Researcher: The target is a GntR family transcriptional regulator/aminotransferase from Pseudomonadota, possibly just one domain of it. Its sequence is: MRDTLELQQGAMLAAAARYFPAATRVTRPAGGYFLWFEFPEQVDSLQVFQMALAQGISLAPGPIFSASQRFKNCARLNYGTPWDERSEQAMAMLGRIIASF

The binder is a nanobody (VHH), starting from: EVQLVESGGGVVQPGGSLRLSCAASGFTLSDSINYWYRQAAGIERELIASIYSGGRTQYVDSVKGRFTISRDNSENTMYLQMNSLRAEDTGLYYCASLDISGRDEFSLSNFYWGQGTLVTVSS

Folding the sequences together gives this model.
Amino acid sequence: MRDTLELQQGAMLAAAARYFPAATRVTRPAGGYFLWFEFPEQVDSLQVFQMALAQGISLAPGPIFSASQRFKNCARLNYGTPWDERSEQAMAMLGRIIASF
Amino acid sequence: EVQLVESGGGVVQPGGSLRLSCAASGFTLSDSINYWYRQAAGIERELIASIYSGGRTQYVDSVKGRFTISRDNSENTMYLQMNSLRAEDTGLYYCASLDISGRDEFSLSNFYWGQGTLVTVSS
Repeated sequence: MRDTLELQQGAMLAAAARYFPAATRVTRPAGGYFLWFEFPEQVDSLQVFQMALAQGISLAPGPIFSASQRFKNCARLNYGTPWDERSEQAMAMLGRIIASF
Repeated sequence: EVQLVESGGGVVQPGGSLRLSCAASGFTLSDSINYWYRQAAGIERELIASIYSGGRTQYVDSVKGRFTISRDNSENTMYLQMNSLRAEDTGLYYCASLDISGRDEFSLSNFYWGQGTLVTVSS
């Protein structure tokens, strides 16, 4: 289990580096199977969430983590599922959505 | 200047072995998450192995037990030892690194690719 999660984290980071804007910053929180992404400031993560969900892709947009709805250009992604071709394609689609802003 | 340079690819018979090398300059592999990918013809690149900054290694099932990723910190070089090679292992092999400088907060601009080295497994 733990070894599999480390492989999945590494795969998500590699895919994010391929598909997300280079200026994107990442935080690895202590515990859990999540990565926190901060996209370029023009990116509206609530809209990214809506557009991604229309493609069958789910993420947690940053504003839901703050009562003042901060973190408008942030999202939390879960790497707790096995990494496969669908995971890679989902990250590529997210990258296209993010780049549209 | 950041650079990753692969070497060691070639032609080998089924059941044979090869050792690939990836020399890094401009950053430190021991402070990075390091990867080997492969790409067969007509297929997208697939991650096959990783080695974390602390030395922990991970493999996909198709290579587990046959391939070993390792790192020589004094030479700033990582390796992929490939044993019991099969025809389906044929492809371009890429090293890649995400330089995190040993931190839990970093930029994706620090992800680097090598140019690839060809491995052909044929009788």

Where does it sit?

Modeller: All structures and outcomes here are computed predictions, and none is a measurement. Numbering runs sequentially along each chain, without an antibody scheme. The target site has a helical part, running from acidic D3 and E6 through a mostly nonpolar face of L7, G10, L13, A14, A16 and A17 to R18. A loop then leads into a short strand, R25 to T27, followed by R28.

The binder's CDR2 covers the acidic end, and its CDR1 meets the middle of the helical face. CDR3 pairs its backbone with target A22, T24, V26 and R28 while setting hydrophobic side chains against the helix and strand. Each trial is made from, and compared with, the best design so far, called the parent sequence.

Researcher: How does the first trial, Y52F+Y59V+F106L+L108F, fare?

Modeller: It ranks far worse, and the binder can no longer be placed reliably. In the parent's CDR2, Y52 hydrogen-bonds to the backbone of target E6 and G10, while Y59 only grazes target L7. In CDR3, F106 rests against target L13, V26 and R28, and L108 nestles among A16, A17, F20, T24 and V26. Exchanging these two side chains keeps them hydrophobic but changes their shapes, which may spoil the fit. No single substitution can be blamed, and none is kept.

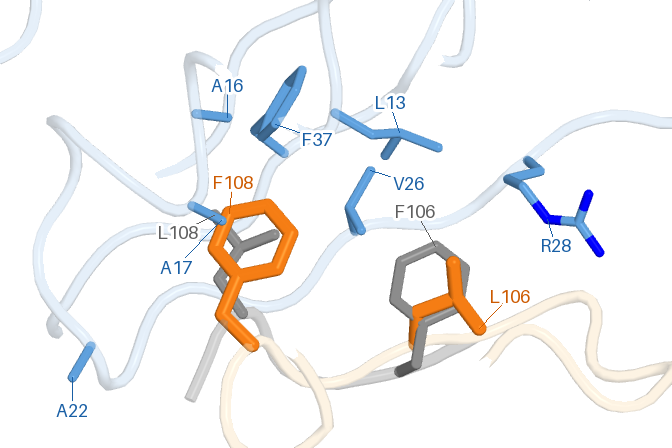
Binder substitutions L108F and F106L near target L13, A17, V26 and R28, with old side chains gray, new ones orange and target residues blue. Only one of the repeated predictions is pictured each time, with dashes for its possible hydrogen bonds; the description keeps to bonds found in a majority of the models.

Researcher: What about G54S+R56L+D104R+S107P?

Modeller: Predicted binding is stronger. In CDR2, S54 gains a hydrogen bond to target E6 where glycine has no steady contact. L56 gives up arginine's salt bridges to target D3 and E6, and lies against both residues and L7. In CDR3, R104 loses the salt bridge to target R28 but keeps the backbone pairing, and P107 loses serine's hydrogen bond to the backbone of target A22.

Among the shifts elsewhere, framework R45 gains a backbone hydrogen bond to target R18, and framework L47 leaves target A11. Exposed salt bridges often contribute little because water competes for the charges, so the trade may pay, though individual credit is unclear. This variant becomes the parent sequence.

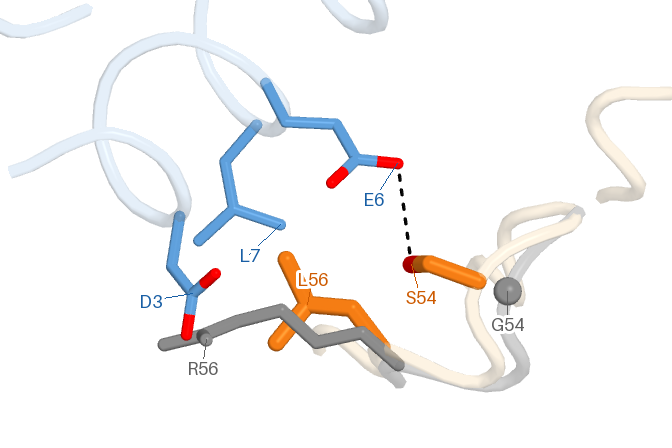
R56L and G54S beside target D3, E6 and L7, with the old binder laid onto the new pose.

Researcher: What does F111T do?

Modeller: It is predicted to weaken binding. The F111 ring, late in CDR3, covers target A17, which threonine hardly reaches. Alanine protrudes little from a helix, so a large nonpolar partner probably suits it. F111 stays.

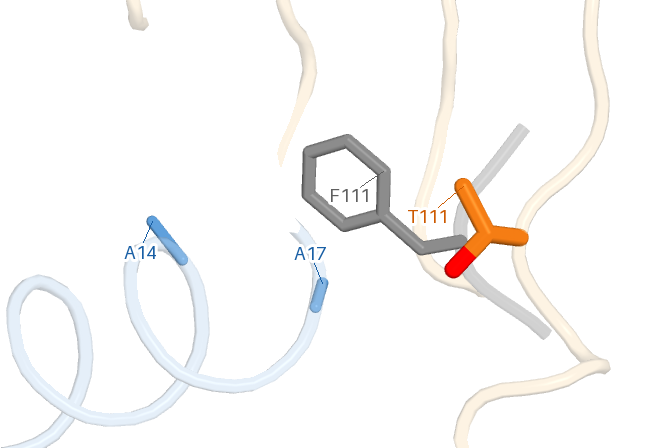
F111T beside target A14 and A17.

Researcher: And F106V?

Modeller: That ranks worse. Valine keeps the backbone hydrogen bond with target V26 but loses the ring's packing against L13, V26 and R28. This suggests that the side chain adds something beyond strand pairing, by spanning the space between helix and strand. The parent sequence keeps F106.

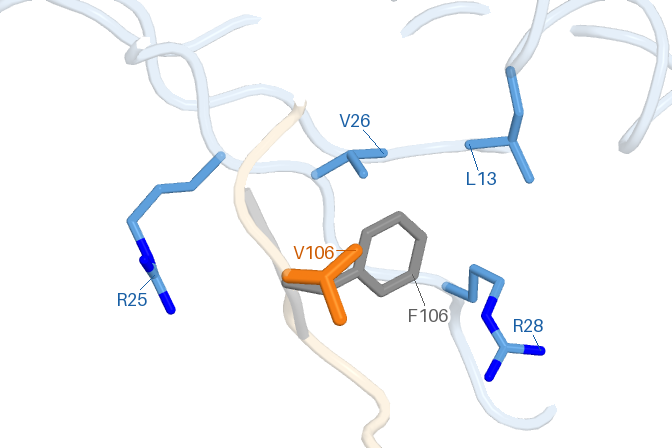
F106V with target L13, R25, V26 and R28.

Researcher: How does L108K compare?

Modeller: Predicted binding is far weaker, and no dependable arrangement of the complex emerges. In the parent sequence, L108 occupies a pocket lined by target A16, A17, F20, A22, T24 and V26, with its backbone bonded to T24. Lysine would bring a charge into these largely nonpolar surroundings, probably at a heavy cost in lost hydration. Leucine is retained.

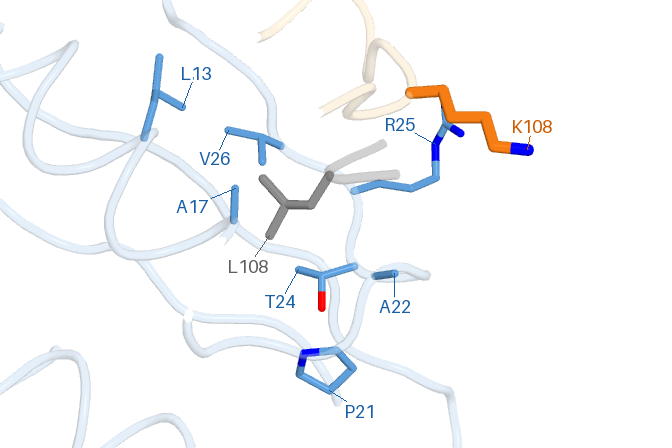
L108K laid onto the earlier design's pose, near target L13, A17, A22, T24 and V26.

Researcher: What happens with L56R+R104D+P107S+S109D?

Modeller: The combination ranks worse and is set aside. Three substitutions restore starting residues and polar contacts: R56 forms a salt bridge with target D3, D104 forms one with target R28, and S107 bonds to the backbone of target A22. Binder D109 holds A22 just as serine does. However, position 56 loses its packing against target E6 and L7, and binder E105 no longer lies against target R25. The lost packing may outweigh the restored bonds, but the new charge at 109 could also matter.

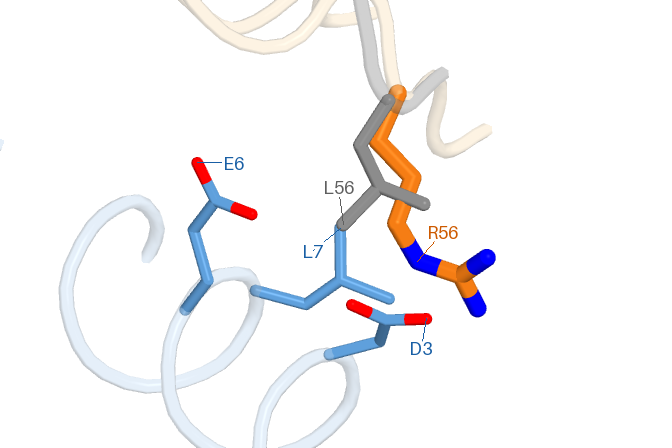
L56R beside target D3, E6 and L7.

Researcher: What is the prediction for F111R?

Modeller: It is predicted to weaken binding greatly. The parent's ring covers target A17, whereas the variant has no trustworthy pose from which to read contacts. A charged group plausibly suits that nonpolar patch poorly, especially with the positive target R18 next door. The parent sequence stands.

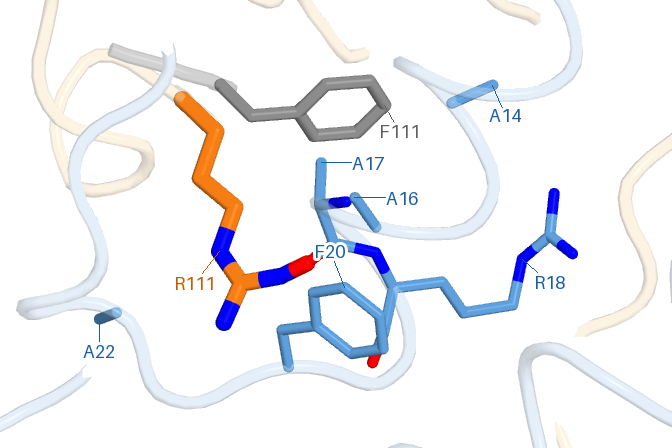
F111R with target residues including A14, A17, R18 and F20.

Researcher: And T57V?

Modeller: It ranks about the same. Threonine and valine are similar in size, and either one only brushes target L7 from this CDR2 position. The hydroxyl appears to matter little to the interface, and T57 remains.

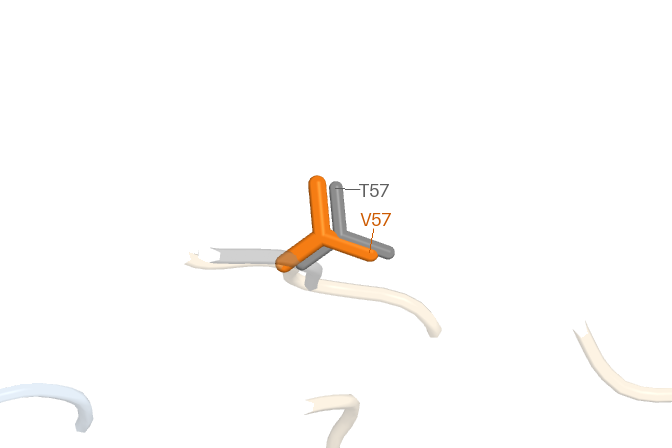
T57V, with no target residue close enough to be drawn.

Researcher: How does I100Y+P107H+S109Y+F111I turn out?

Modeller: It ranks far worse, with the binder's placement left uncertain. All four positions are in CDR3. In the parent sequence, I100 lightly touches target R28, and P107 skims A22, T24 and R25. Binder S109 sits against target A22 and pairs with its backbone, while F111 covers A17. Bulkier residues might crowd the loop, and losing the ring at 111 might add to the cost, but these effects cannot be separated. None is carried forward.

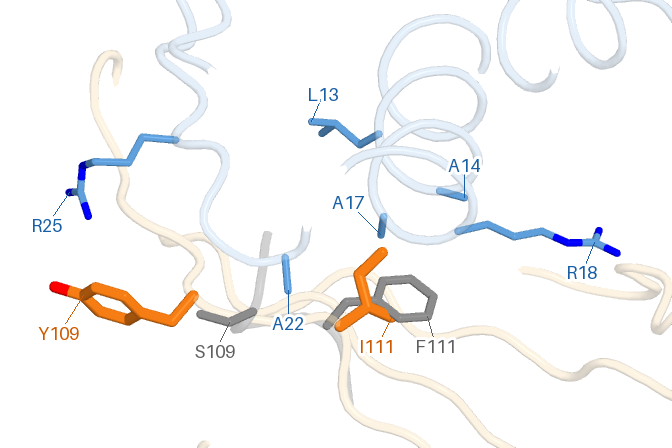
S109Y and F111I laid onto the earlier design's pose, near target A14, A17, R18 and A22.

Researcher: What comes of Y52L?

Modeller: This substitution is predicted to strengthen binding. In the parent sequence, Y52 lies against target E6, L7 and G10 and hydrogen-bonds to the L7 backbone. Leucine keeps only the packing against E6 and L7, so no new contact accounts for the gain. Perhaps a smaller aliphatic side chain settles more easily against the helix. L52 joins the parent sequence.

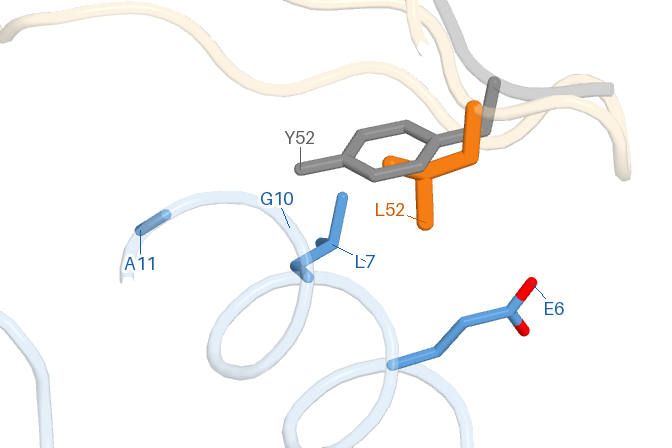
Y52L with target E6, L7, G10 and A11.

Researcher: And I33N?

Modeller: It ranks better. This CDR1 position makes only glancing contact with target G10 and L13, whether it holds nonpolar isoleucine or polar asparagine, so the contacts do not explain the result. N33 is carried forward.

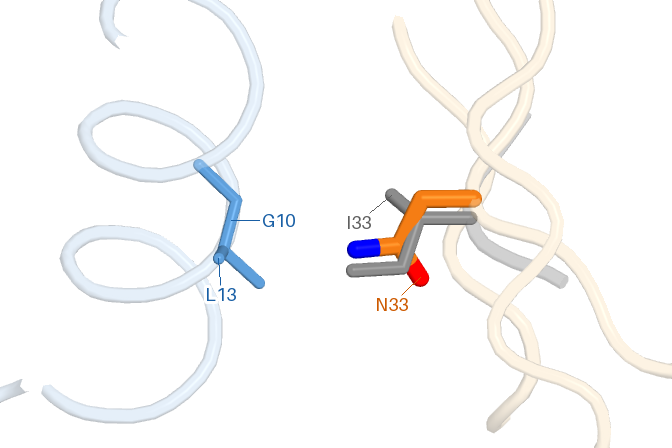
I33N near target G10 and L13.

Researcher: What about L56R+I100L+R104E+P107S?

Modeller: Predicted binding is weaker. R56 regains salt bridges with target D3 and E6 but loses L7. Binder I100 now rests against target R28 in the parent sequence, whereas L100 only grazes R28 and L13. E104 keeps the backbone bond to target R28 but lacks arginine's contact with A30, and S107 recovers its bond to target A22. As a group, these polar gains again seem not to repay the lost packing, and the parent sequence is unchanged.

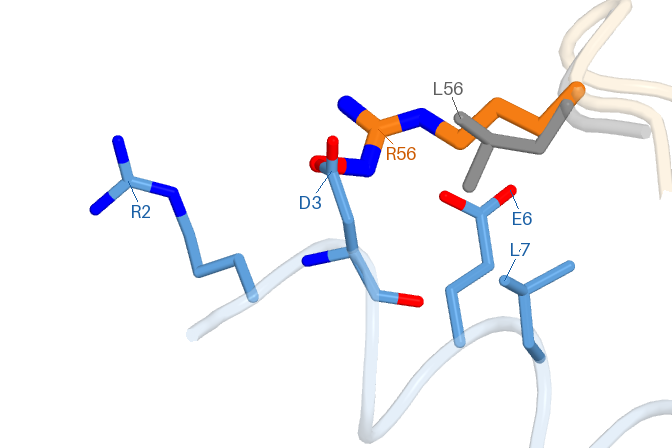
L56R with target R2, D3, E6 and L7.

Researcher: How does L56R+I100L+R104L+F106V fare?

Modeller: It ranks far worse and is dropped. The predicted complex is too uncertain to give new contacts. The substitutions alter binder L56 at the target helix, I100 and R104 around target R28 and A30, and F106 between helix and strand. F106V alone ranks worse in an earlier parent sequence, so it likely contributes, with the others possibly deepening the loss.

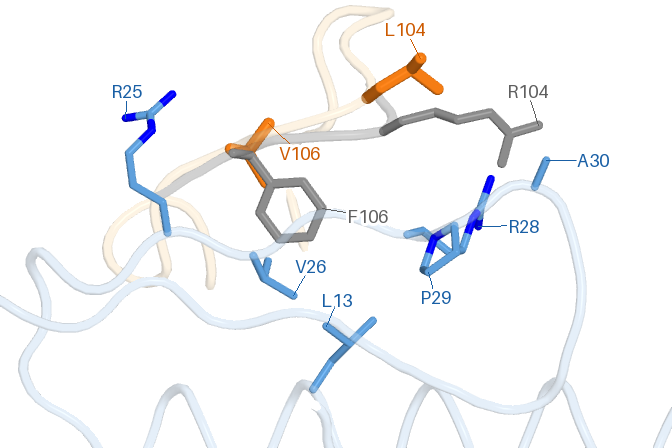
F106V and R104L near target L13, V26, R28 and A30.

Researcher: And L56R+R104E+P107S+F111Y?

Modeller: Predicted binding is far weaker. The first three substitutions behave as before, gaining polar bonds to target D3, E6 and A22 while losing contact with L7 and A30. Y111 still covers target A17 and also reaches R18, but binder Y35 loses its hydrogen bond to the backbone of target G10. The related trial with I100L in place of F111Y suffers less, which hints that the added hydroxyl is unwelcome, although no trial tests it alone. None of these is kept.

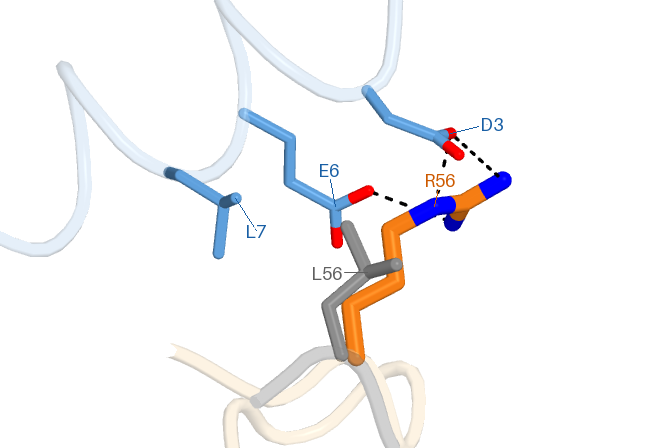
L56R alongside target D3, E6 and L7.

Researcher: What does Y35F do?

Modeller: Predicted binding is essentially unchanged. Phenylalanine at this CDR1 position still rests against target A14 but cannot hydrogen-bond to the G10 backbone. That bond therefore looks dispensable, and its loss alone is unlikely to explain the previous trial. The parent sequence keeps Y35.

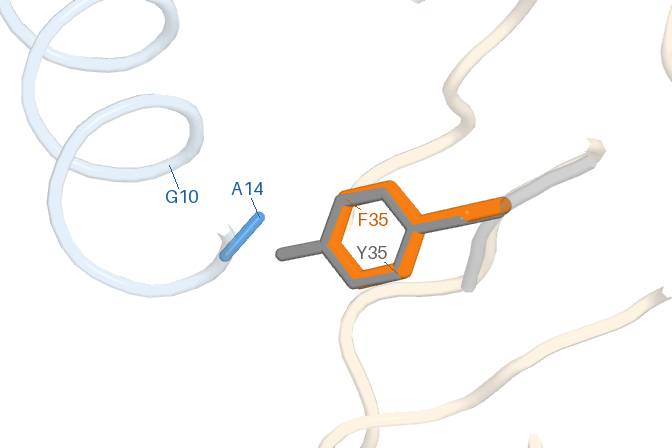
Y35F beside target G10 and A14.

Researcher: How does L98E compare?

Modeller: It ranks far worse, and no reliable docked structure results. L98, near the start of CDR3, makes a hydrophobic contact with target L13. Glutamate would put a carboxylate against that leucine, probably shedding water without a compensating partner. L98 stays.

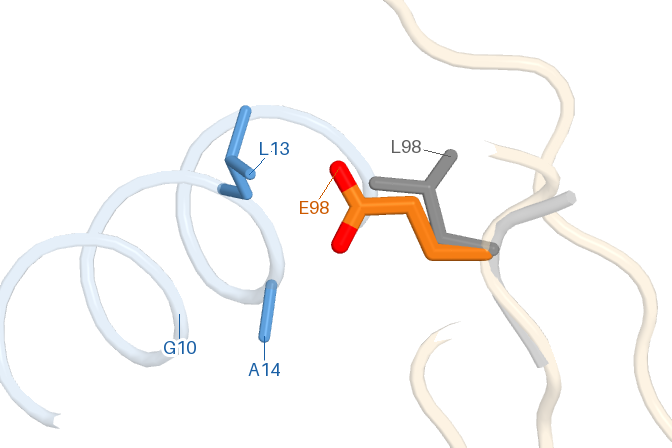
L98E laid onto the earlier design's pose, near target G10, L13 and A14.

Researcher: Which design is best overall?

Modeller: The one carrying I33N+Y52L+G54S+R56L+D104R+S107P. It ranks far better than the start, and its interface is predicted with confidence. Its sequence is: EVQLVESGGGVVQPGGSLRLSCAASGFTLSDSNNYWYRQAAGIERELIASILSSGLTQYVDSVKGRFTISRDNSENTMYLQMNSLRAEDTGLYYCASLDISGRREFPLSNFYWGQGTLVTVSS

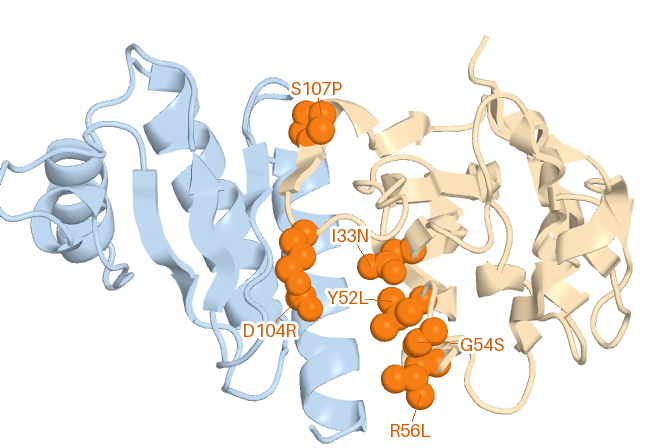
The whole final complex, with the target pale blue, the binder pale orange and side chains that differ from the start as orange spheres.

Researcher: What does this target want from a binder?

Modeller: The predictions favor a CDR3 that pairs its backbone with target A22, T24, V26 and R28 and supplies well-fitted hydrophobic side chains. That means leucine at 98 against target L13, phenylalanine at 106 between helix and strand, leucine at 108 in the nonpolar pocket, and phenylalanine at 111 over target A17.

On the binder's other loops, they favor asparagine at 33 and leucine at 52. S54, L56, R104 and P107 are supported as a group, with serine bonding to target E6 and leucine reaching L7. Binder positions 35 and 57 tolerate losing their hydroxyls. The predictions argue against placing charge at 98, 108 or 111, replacing the rings at 106 or 111 with small side chains, and giving up packing simply to add salt bridges.